The starting design was a 94-residue minibinder directed at a DUF1488 domain-containing protein from Gammaproteobacteria. All structures and binding outcomes described here were predicted computationally, and none was measured.

Target sequence: MSQWSVDKIWWDRAREILKFRLIDEDGEKFLCGVTQIAINDYYGTDDTEEAAEENFDNNEDEIVAIANFLIQQDAADEDGLYLITSGILR

Starting design: SPETERRLAALSAASRGTDSPARRRELLVAAFDVSGADDPEIREAIAAAESEEGVRAIFRMIAARRSAVPLTFLRMLRGLLRQLQALEEERRRQ

This is the structural model for those sequences.
Amino acid sequence: MSQWSVDKIWWDRAREILKFRLIDEDGEKFLCGVTQIAINDYYGTDDTEEAAEENFDNNEDEIVAIANFLIQQDAADEDGLYLITSGILR
Amino acid sequence: SPETERRLAALSAASRGTDSPARRRELLVAAFDVSGADDPEIREAIAAAESEEGVRAIFRMIAARRSAVPLTFLRMLRGLLRQLQALEEERRRQ
Repeated sequence: MSQWSVDKIWWDRAREILKFRLIDEDGEKFLCGVTQIAINDYYGTDDTEEAAEENFDNNEDEIVAIANFLIQQDAADEDGLYLITSGILR
Repeated sequence: SPETERRLAALSAASRGTDSPARRRELLVAAFDVSGADDPEIREAIAAAESEEGVRAIFRMIAARRSAVPLTFLRMLRGLLRQLQALEEERRRQ
């Protein structure tokens, strides 16, 4: 059985990013995130932290698949963050 | 390859032009084949995706198996998800 799991979720409020950590079957960890505006716009909700959390909880499977795409492309930013932005989701 | 990107763009455009879930599934299978991901279980899951949960399962399989599907494919898959969600909501109102 090979699965990715989200083992923690937290806010970077200064940047308005909902961060989450993915762990693969080998225990390798990937620092990921989605901007508040990107996830709320993508799912068509008000732009609040609560809505972003709800959108993530309801659509984790899709968000993780998009994060997988970024990881496969080695598309981390300079801090090692695989960030899902409005440009990616548009 | 540029040929692959062109084919995916055409399939994506065709997918946006239909409101038939069956047609969207056919286009997704074609896009999956063009992408070269070569995973028979995912391919079968796409062909059989008649529900919101079926599509969510495909997203899970893609991530779990580190499938190399392009972002265009993921957008097409979301399109099917949204269409099935809309149909389910319509049925609830009736």

The binder met the target with its fourth and fifth helices and the loop between them. On helix 4, Arg56 hydrogen-bonded to the target's Asn58 backbone, Phe59 lay against its Asp61, Glu62 and Ala65, Arg60 formed a salt bridge with its Asp61, and Ala63 touched its Val64. In the loop, Arg66 reached the target's Trp4 and Asp24, and the Ser67 backbone bonded to its Asn68. On helix 5, Leu71 and Leu74 covered the target's Ala65, Ile66, Phe69 and Ile88, Arg75 bonded to its Ile88 backbone, and Arg78 engaged its Tyr42 and Glu62.

## Variant 1: A64S/R78S

A64S/R78S outperformed the starting design in silico. On helix 5, Ser78 gave up the arginine's salt bridge but hydrogen-bonded to the target's Tyr42 and Glu62. On helix 4, Ser64 settled against the target's Gln3, which alanine had only grazed, and the binder's Arg60 gained contact with the target's Ser2. Either serine could have supplied the benefit, and both were carried forward.

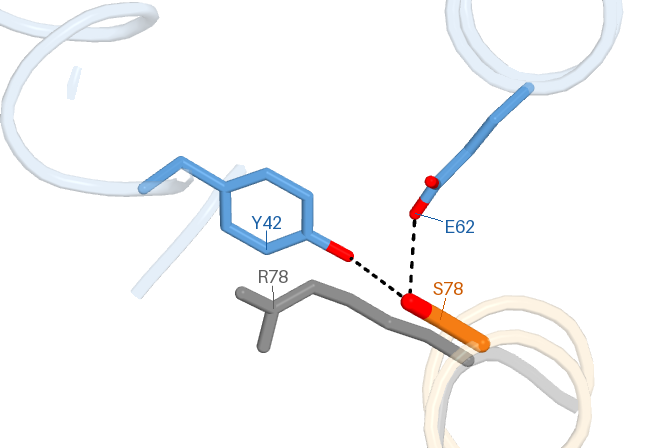
R78S beside the target's Tyr42 and Glu62, with the old side chain in gray, the new one in orange and target residues in blue. Dashes in these pictures mark polar contacts in a single prediction; some don't hold up in repeat predictions, and the text doesn't count them.

## Variant 2: F59P/P70L

F59P/P70L was strongly disfavored by the calculation, which found no reliable binding arrangement. Phe59 had covered the target's Asp61, Glu62 and Ala65, whereas the loop's Pro70 merely brushed its Phe69. Proline at 59 probably both removed that cover and disturbed helix 4, although the loop substitution may have contributed.

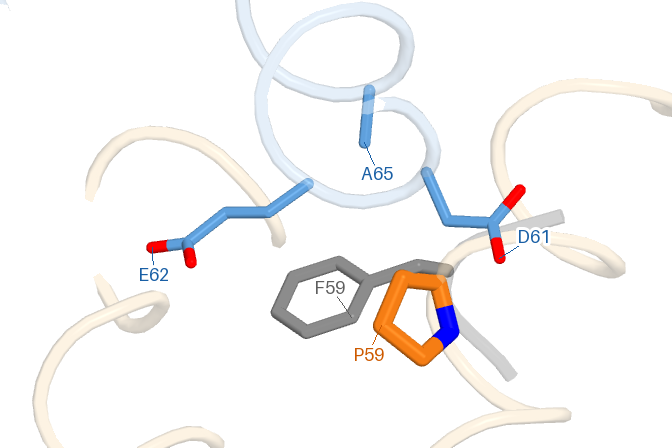
F59P near the target's Asp61, Glu62 and Ala65, with the variant overlaid on the earlier pose.

## Variant 3: A68K/R75F

A68K/R75F ranked higher and became the best design so far. Arg75 had hydrogen-bonded to the backbone of the target's Ile88 and Arg90; Phe75 instead packed against its Tyr42 and Leu89, while the binder's Leu71 lost contact with the target's Ile88. An aromatic ring plausibly suited this largely nonpolar patch. Lys68 in the loop only skimmed the target's Gln72, but was not tested separately.

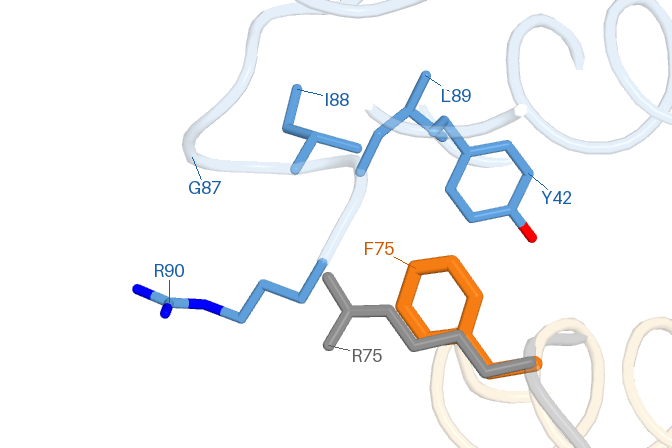
R75F among the target's Tyr42, Ile88, Leu89 and Arg90.

## Variant 4: S67A/S78R/Q85R

S67A/S78R/Q85R ranked about level with variant 3 and was not retained. The restored Arg78 lay against the target's Tyr42 and Tyr43 and regained the salt bridge to its Glu62, and the binder's Arg56 paired with the target's Asp61. The backbone hydrogen bond from binder position 67 moved from the target's Gln72 to its Asn68, while Arg85 made no lasting contact. The added salt bridges thus brought no net gain.

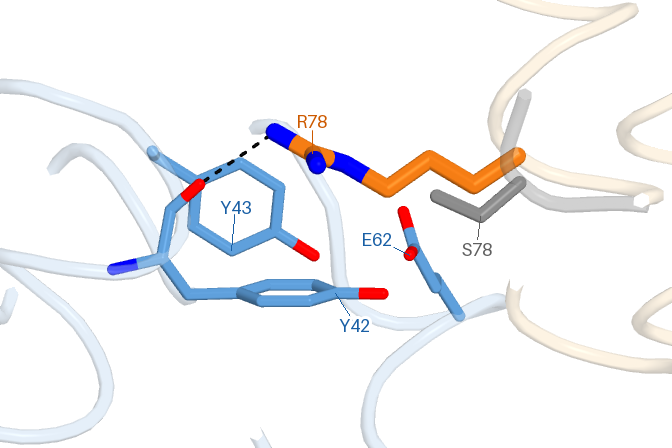
S78R beside the target's Tyr42, Tyr43 and Glu62.

## Variant 5: S64A/S67I/F75R

The calculation placed S64A/S67I/F75R far lower than variant 3. Ala64 still touched the target's Gln3, and Ile67 kept the backbone bond to its Gln72. Arg75, however, exchanged packing on the target's Tyr42 and Leu89 for a bond to its Ile88 backbone. Losing the ring was a likely cost, though a branched isoleucine may also have strained the loop.

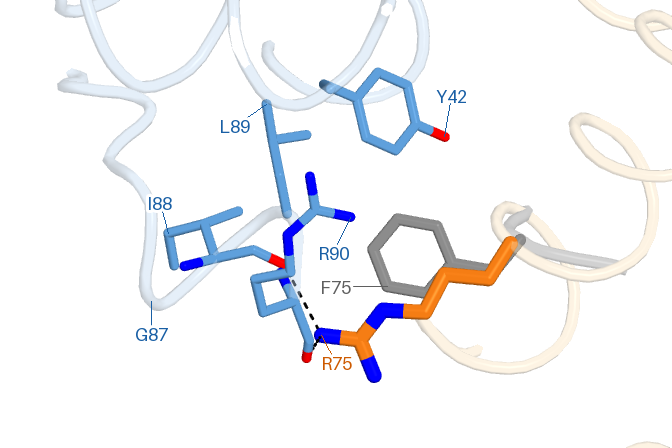
F75R near the target's Tyr42, Ile88, Leu89 and Arg90.

## Variant 6: F59Y/A63Q

F59Y/A63Q underperformed badly in silico. Tyr59 retained the phenylalanine's partners on the target, and Gln63 pressed on the target's Trp4 and Val64, which alanine had scarcely reached. The contacts did not explain the drop, but an added hydroxyl or a longer polar side chain may have fitted poorly between closely apposed helices.

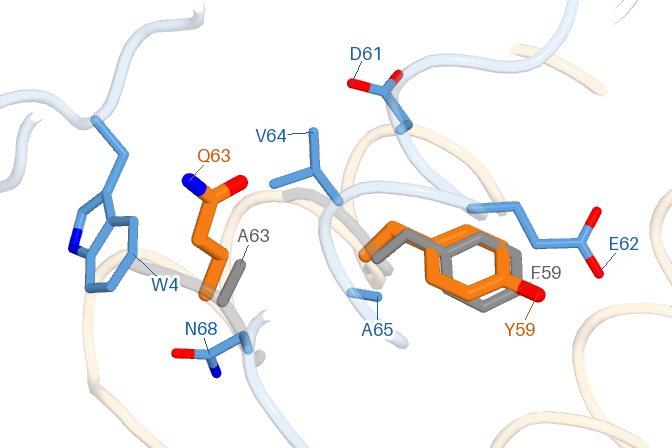
F59Y and A63Q facing the target's Trp4, Asp61, Glu62, Val64 and Ala65.

## Variant 7: S67N/P70E

The loop substitutions S67N/P70E ranked lower than the best design so far. Asn67 lost the backbone hydrogen bond to the target's Gln72 and only grazed its Asn68. Glu70, like the proline, hardly met the target's Phe69. Removing proline may have loosened the loop, and a negative charge may have been unwelcome near an acidic target.

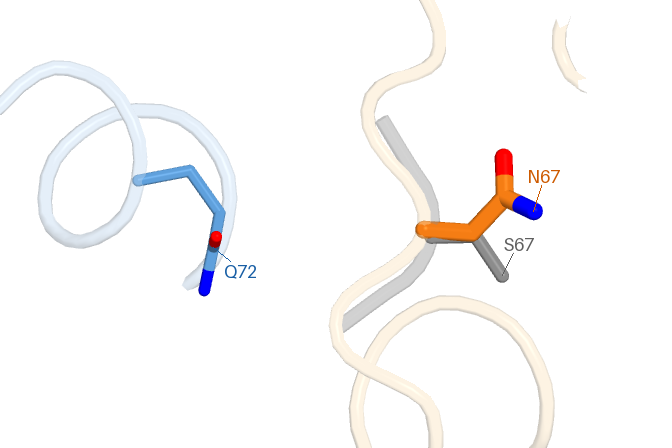
S67N near the target's Gln72.

## Variant 8: A63D/L71I

A63D/L71I was heavily disfavored by the calculation. Asp63 gained a backbone hydrogen bond with the target's Trp4 and packed on its Val64 and Ala65, while Ile71 preserved the leucine's contact with its Phe69. The binder's Arg60 lost its packing on the target's Asp61, although Arg56 gained a salt bridge there. Burying a carboxylate against nonpolar residues probably outweighed the new contacts, but the altered branching at 71 could also have mattered.

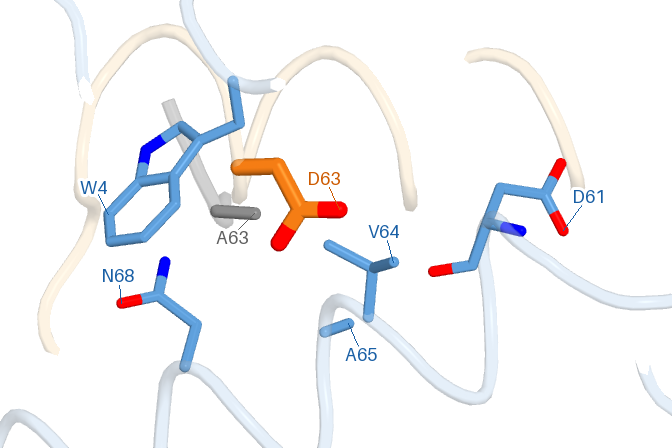
A63D among the target's Trp4, Asp61, Val64, Ala65 and Asn68.

## Variant 9: R56M/I62Q/A63R

With R56M/I62Q/A63R, the design ranked far lower and had no dependable pose. All lay on helix 4. Met56 lacked the polar group that had bonded to the target's Asn58 backbone, and Gln62 replaced an isoleucine that was only marginally at the interface. Arg63 probably crowded the target's Trp4 and Val64, consistent with the other enlargements of Ala63.

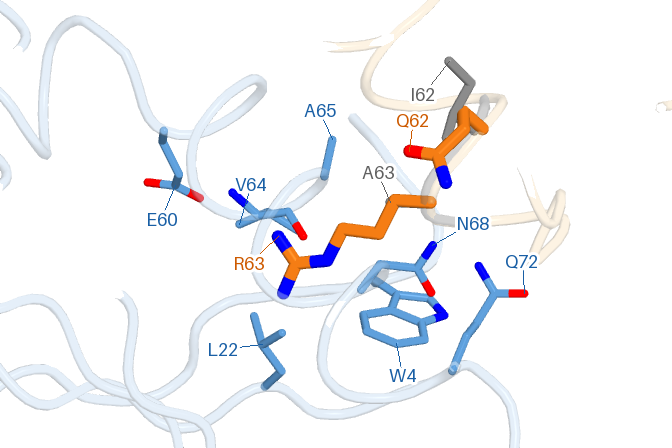
A63R and I62Q near the target's Trp4, Val64, Ala65 and Asn68, with the variant overlaid on the earlier pose.

## Variant 10: F59N/F75M

F59N/F75M fell far below variant 3 in silico, and the binder could not be placed with confidence. Both interface phenylalanines were removed together. Asparagine presumably offered too little nonpolar surface over the target's Asp61, Glu62 and Ala65, and flexible methionine may have been a poor substitute for a flat ring against its Tyr42 and Leu89.

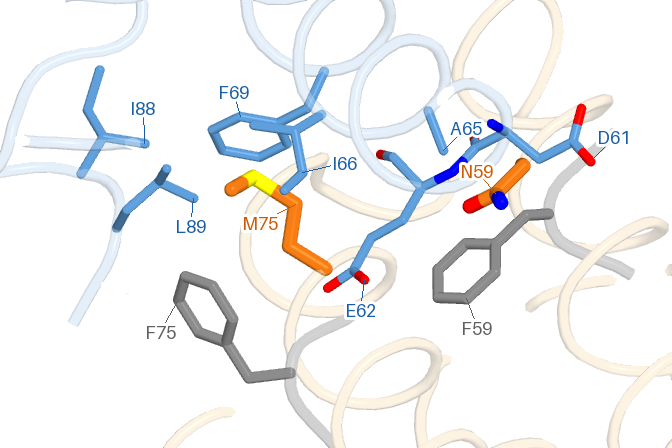
F75M and F59N near the target's Asp61, Glu62, Ala65 and Leu89, with the variant overlaid on the earlier pose.

## Variant 11: L71E/F75S

The calculation strongly disfavored L71E/F75S, leaving the binder's position uncertain. Leu71 had rested on the target's Phe69, and Phe75 on its Tyr42 and Leu89. A charged and a small polar residue would have stripped helix 5 of much of its hydrophobic face, the likely cause of the decline.

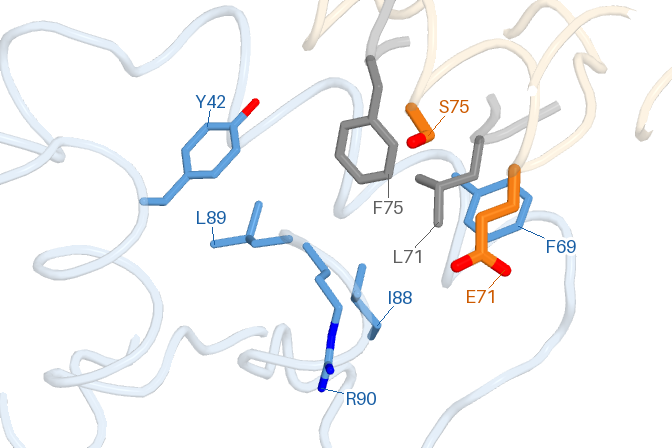
F75S and L71E near the target's Tyr42, Phe69, Ile88 and Leu89.

## Variant 12: K68I/L71F

K68I/L71F also ranked much lower, without a credible complex. Lys68 had been peripheral, just reaching the target's Gln72, whereas Leu71 lay directly on its Phe69. Since phenylalanine preserved hydrophobicity, the result suggested that shape mattered at 71, unless isoleucine had disturbed the loop.

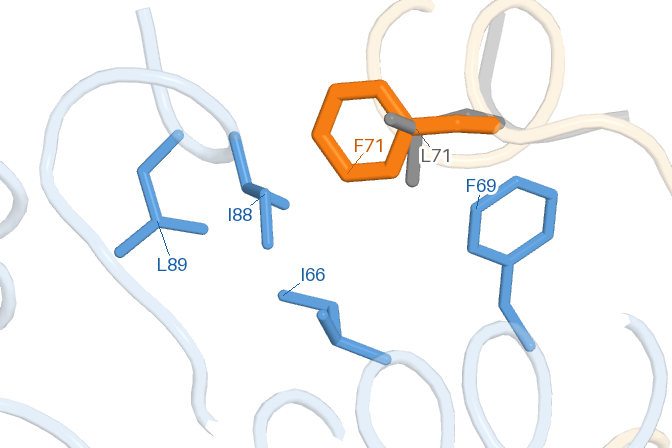
L71F near the target's Ile66, Phe69, Ile88 and Leu89.

## Variant 13: F59Y/R60K

Although chemically conservative, F59Y/R60K underperformed by a wide margin. Tyr59 again kept the contacts of phenylalanine. Lys60 still touched the target's Asp61 but lost the salt bridge, and the binder's Ser67 lost its backbone bond to the target's Gln72. Arginine's broad guanidinium group may have reached the carboxylate better, although tyrosine was common to this variant and variant 6 and may itself have been costly.

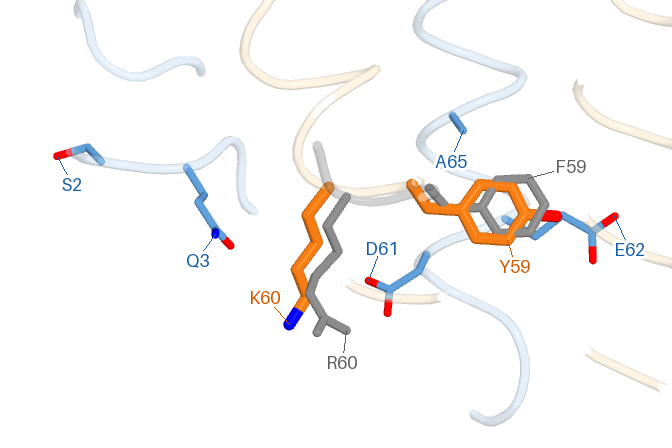
F59Y and R60K near the target's Gln3, Asp61, Glu62 and Ala65.

## Variant 14: F59V/L74I/S78N

F59V/L74I/S78N was sharply disfavored, and no trustworthy pose emerged. Val59 shortened the main packing residue of helix 4, Ile74 reshaped the side chain lying on the target's Ala65 and Ile66, and Asn78 replaced the serine bonded to its Tyr42 and Glu62. Valine and isoleucine branch near the backbone and suit helices less well, which may have compounded a poorer fit.

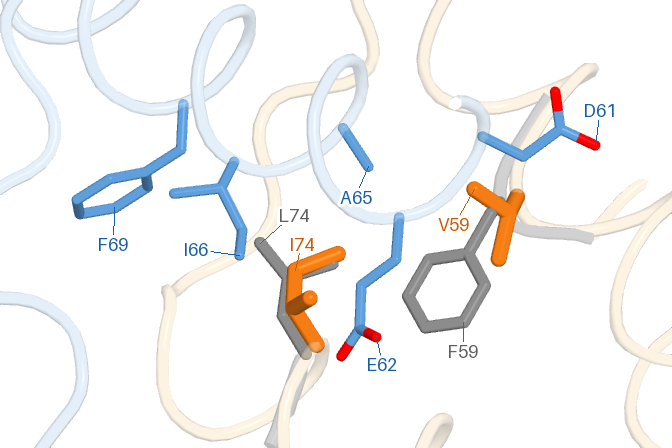
F59V and L74I near the target's Asp61, Glu62, Ala65 and Ile66.

## Variant 15: F59S/S78T

F59S/S78T ranked far lower than variant 3 and yielded no well-defined complex. Threonine preserved a hydroxyl that could in principle bond to the target's Tyr42 and Glu62, whereas Ser59 could hardly cover its Asp61, Glu62 and Ala65. Loss of the ring was therefore the more plausible cause.

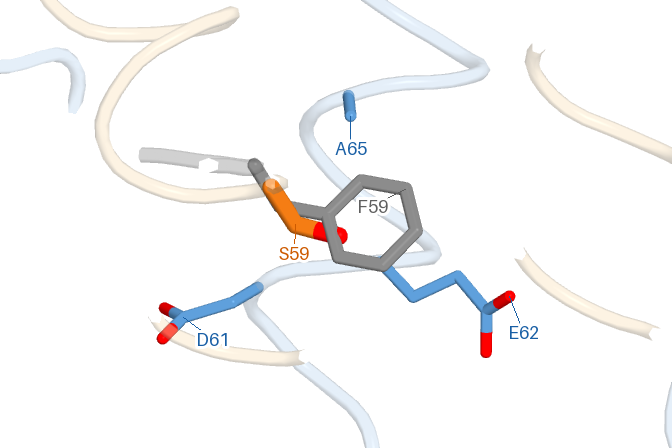
F59S near the target's Asp61, Glu62 and Ala65.

## Variant 16: S78R/R82K/Q85R

S78R/R82K/Q85R, all on helix 5, outperformed variant 3 in silico and became the best design so far. Arg78 replaced the serine's hydrogen bonds with packing on the target's Tyr42 and Tyr43 and a salt bridge to its Glu62. Lys82 relinquished a bond to the target's Tyr42 backbone, and Arg85 just reached its Asn59. The binder's Arg56 shifted from the target's Asn58 to its Asn59 and Asp61.

Variant 4 had shared S78R/Q85R without improving, so the difference lay in adding R82K, keeping Ser67, or both. Lys82 may have left Arg78 more room beside the tyrosines.

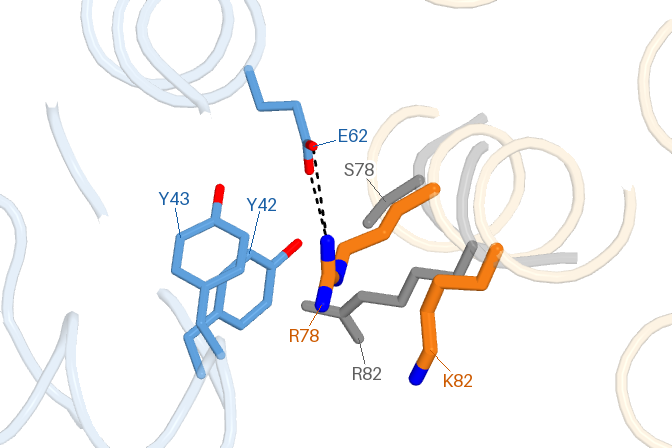
S78R and R82K beside the target's Tyr42, Tyr43 and Glu62.

## Variant 17: S67P/L71Q

Against variant 16, S67P/L71Q was strongly disfavored and lacked a reliable pose. The Ser67 backbone had bonded to the target's Asn68, and proline, which has no amide hydrogen and restricts the chain, may have disrupted that geometry. Gln71 introduced a polar amide where leucine had packed on the target's Phe69 and Ile88, probably a further penalty.

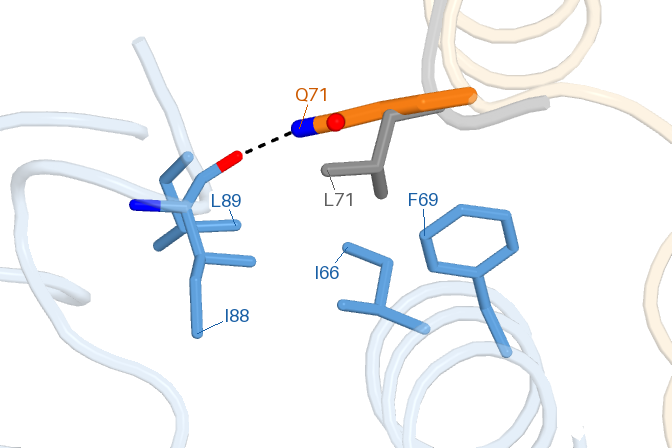
L71Q near the target's Ile66, Phe69, Ile88 and Leu89.

## Variant 18: R56Q/F75V/R78F

R56Q/F75V/R78F greatly underperformed variant 16, with no convincing placement of the binder. Neither Gln56 nor Phe78 could maintain the salt bridges to the target's Asp61 and Glu62, and Val75 was probably too short to span its Tyr42 and Leu89. The individual costs could not be separated.

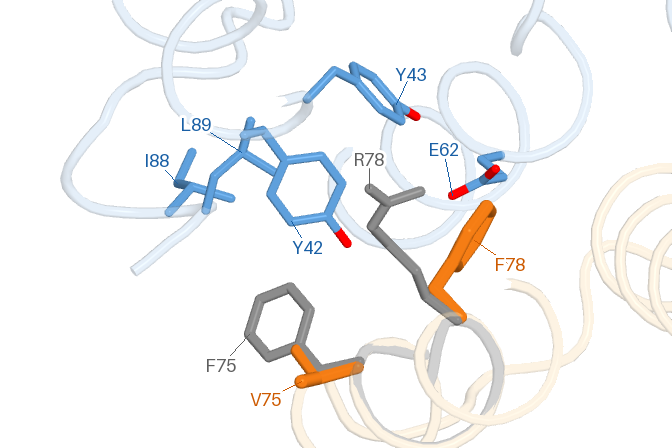
R78F and F75V near the target's Tyr42, Tyr43, Glu62 and Leu89, with the variant overlaid on the earlier pose.

## The final design and the target's preferences

Variant 16 was the best design overall, ranking far higher than the starting design with a confidently predicted interface. It carried A64S/A68K/R75F/R82K/Q85R, position 78 having returned to arginine.

Final design: SPETERRLAALSAASRGTDSPARRRELLVAAFDVSGADDPEIREAIAAAESEEGVRAIFRMIASRRSKVPLTFLFMLRGLLKQLRALEEERRRQ

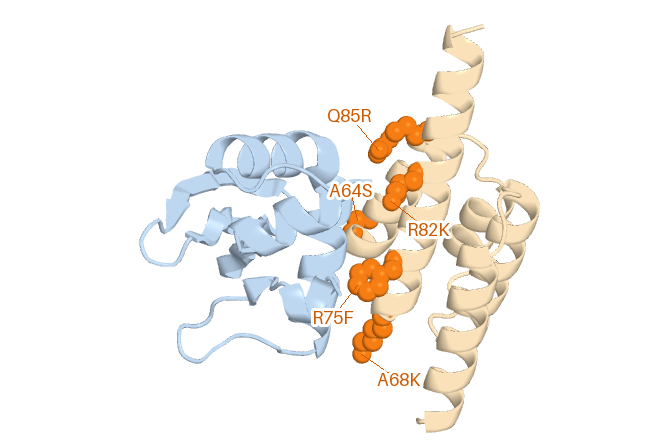
The final complex, with the target in pale blue, the binder in pale orange and side chains that differ from the start as orange spheres.

The predictions favored a closely fitted hydrophobic center bordered by arginines, although every variant combined substitutions, so single-position preferences remained inferences. On the binder, the center comprised Phe59 over the target's Asp61 and Glu62, Leu71 on its Phe69 and Ile88, Leu74 on its Ala65 and Ile66, and Phe75 on its Tyr42 and Leu89. Position 63 appeared to need a residue as small as alanine beside the target's Trp4 and Val64.

Around this center, the binder's Arg56, Arg60, Arg66 and Arg78 complemented the target's acidic Asp24, Asp61 and Glu62, with hydrogen-bonding serine a workable alternative at 78. The favored designs also kept Ser64 against the target's Gln3, and Ser67 and Pro70 in the loop. The predictions argued against enlarging Ala63, introducing proline at 59 or 67, placing polar residues in the hydrophobic center, and assuming that a close relative could stand in for its phenylalanines or leucines.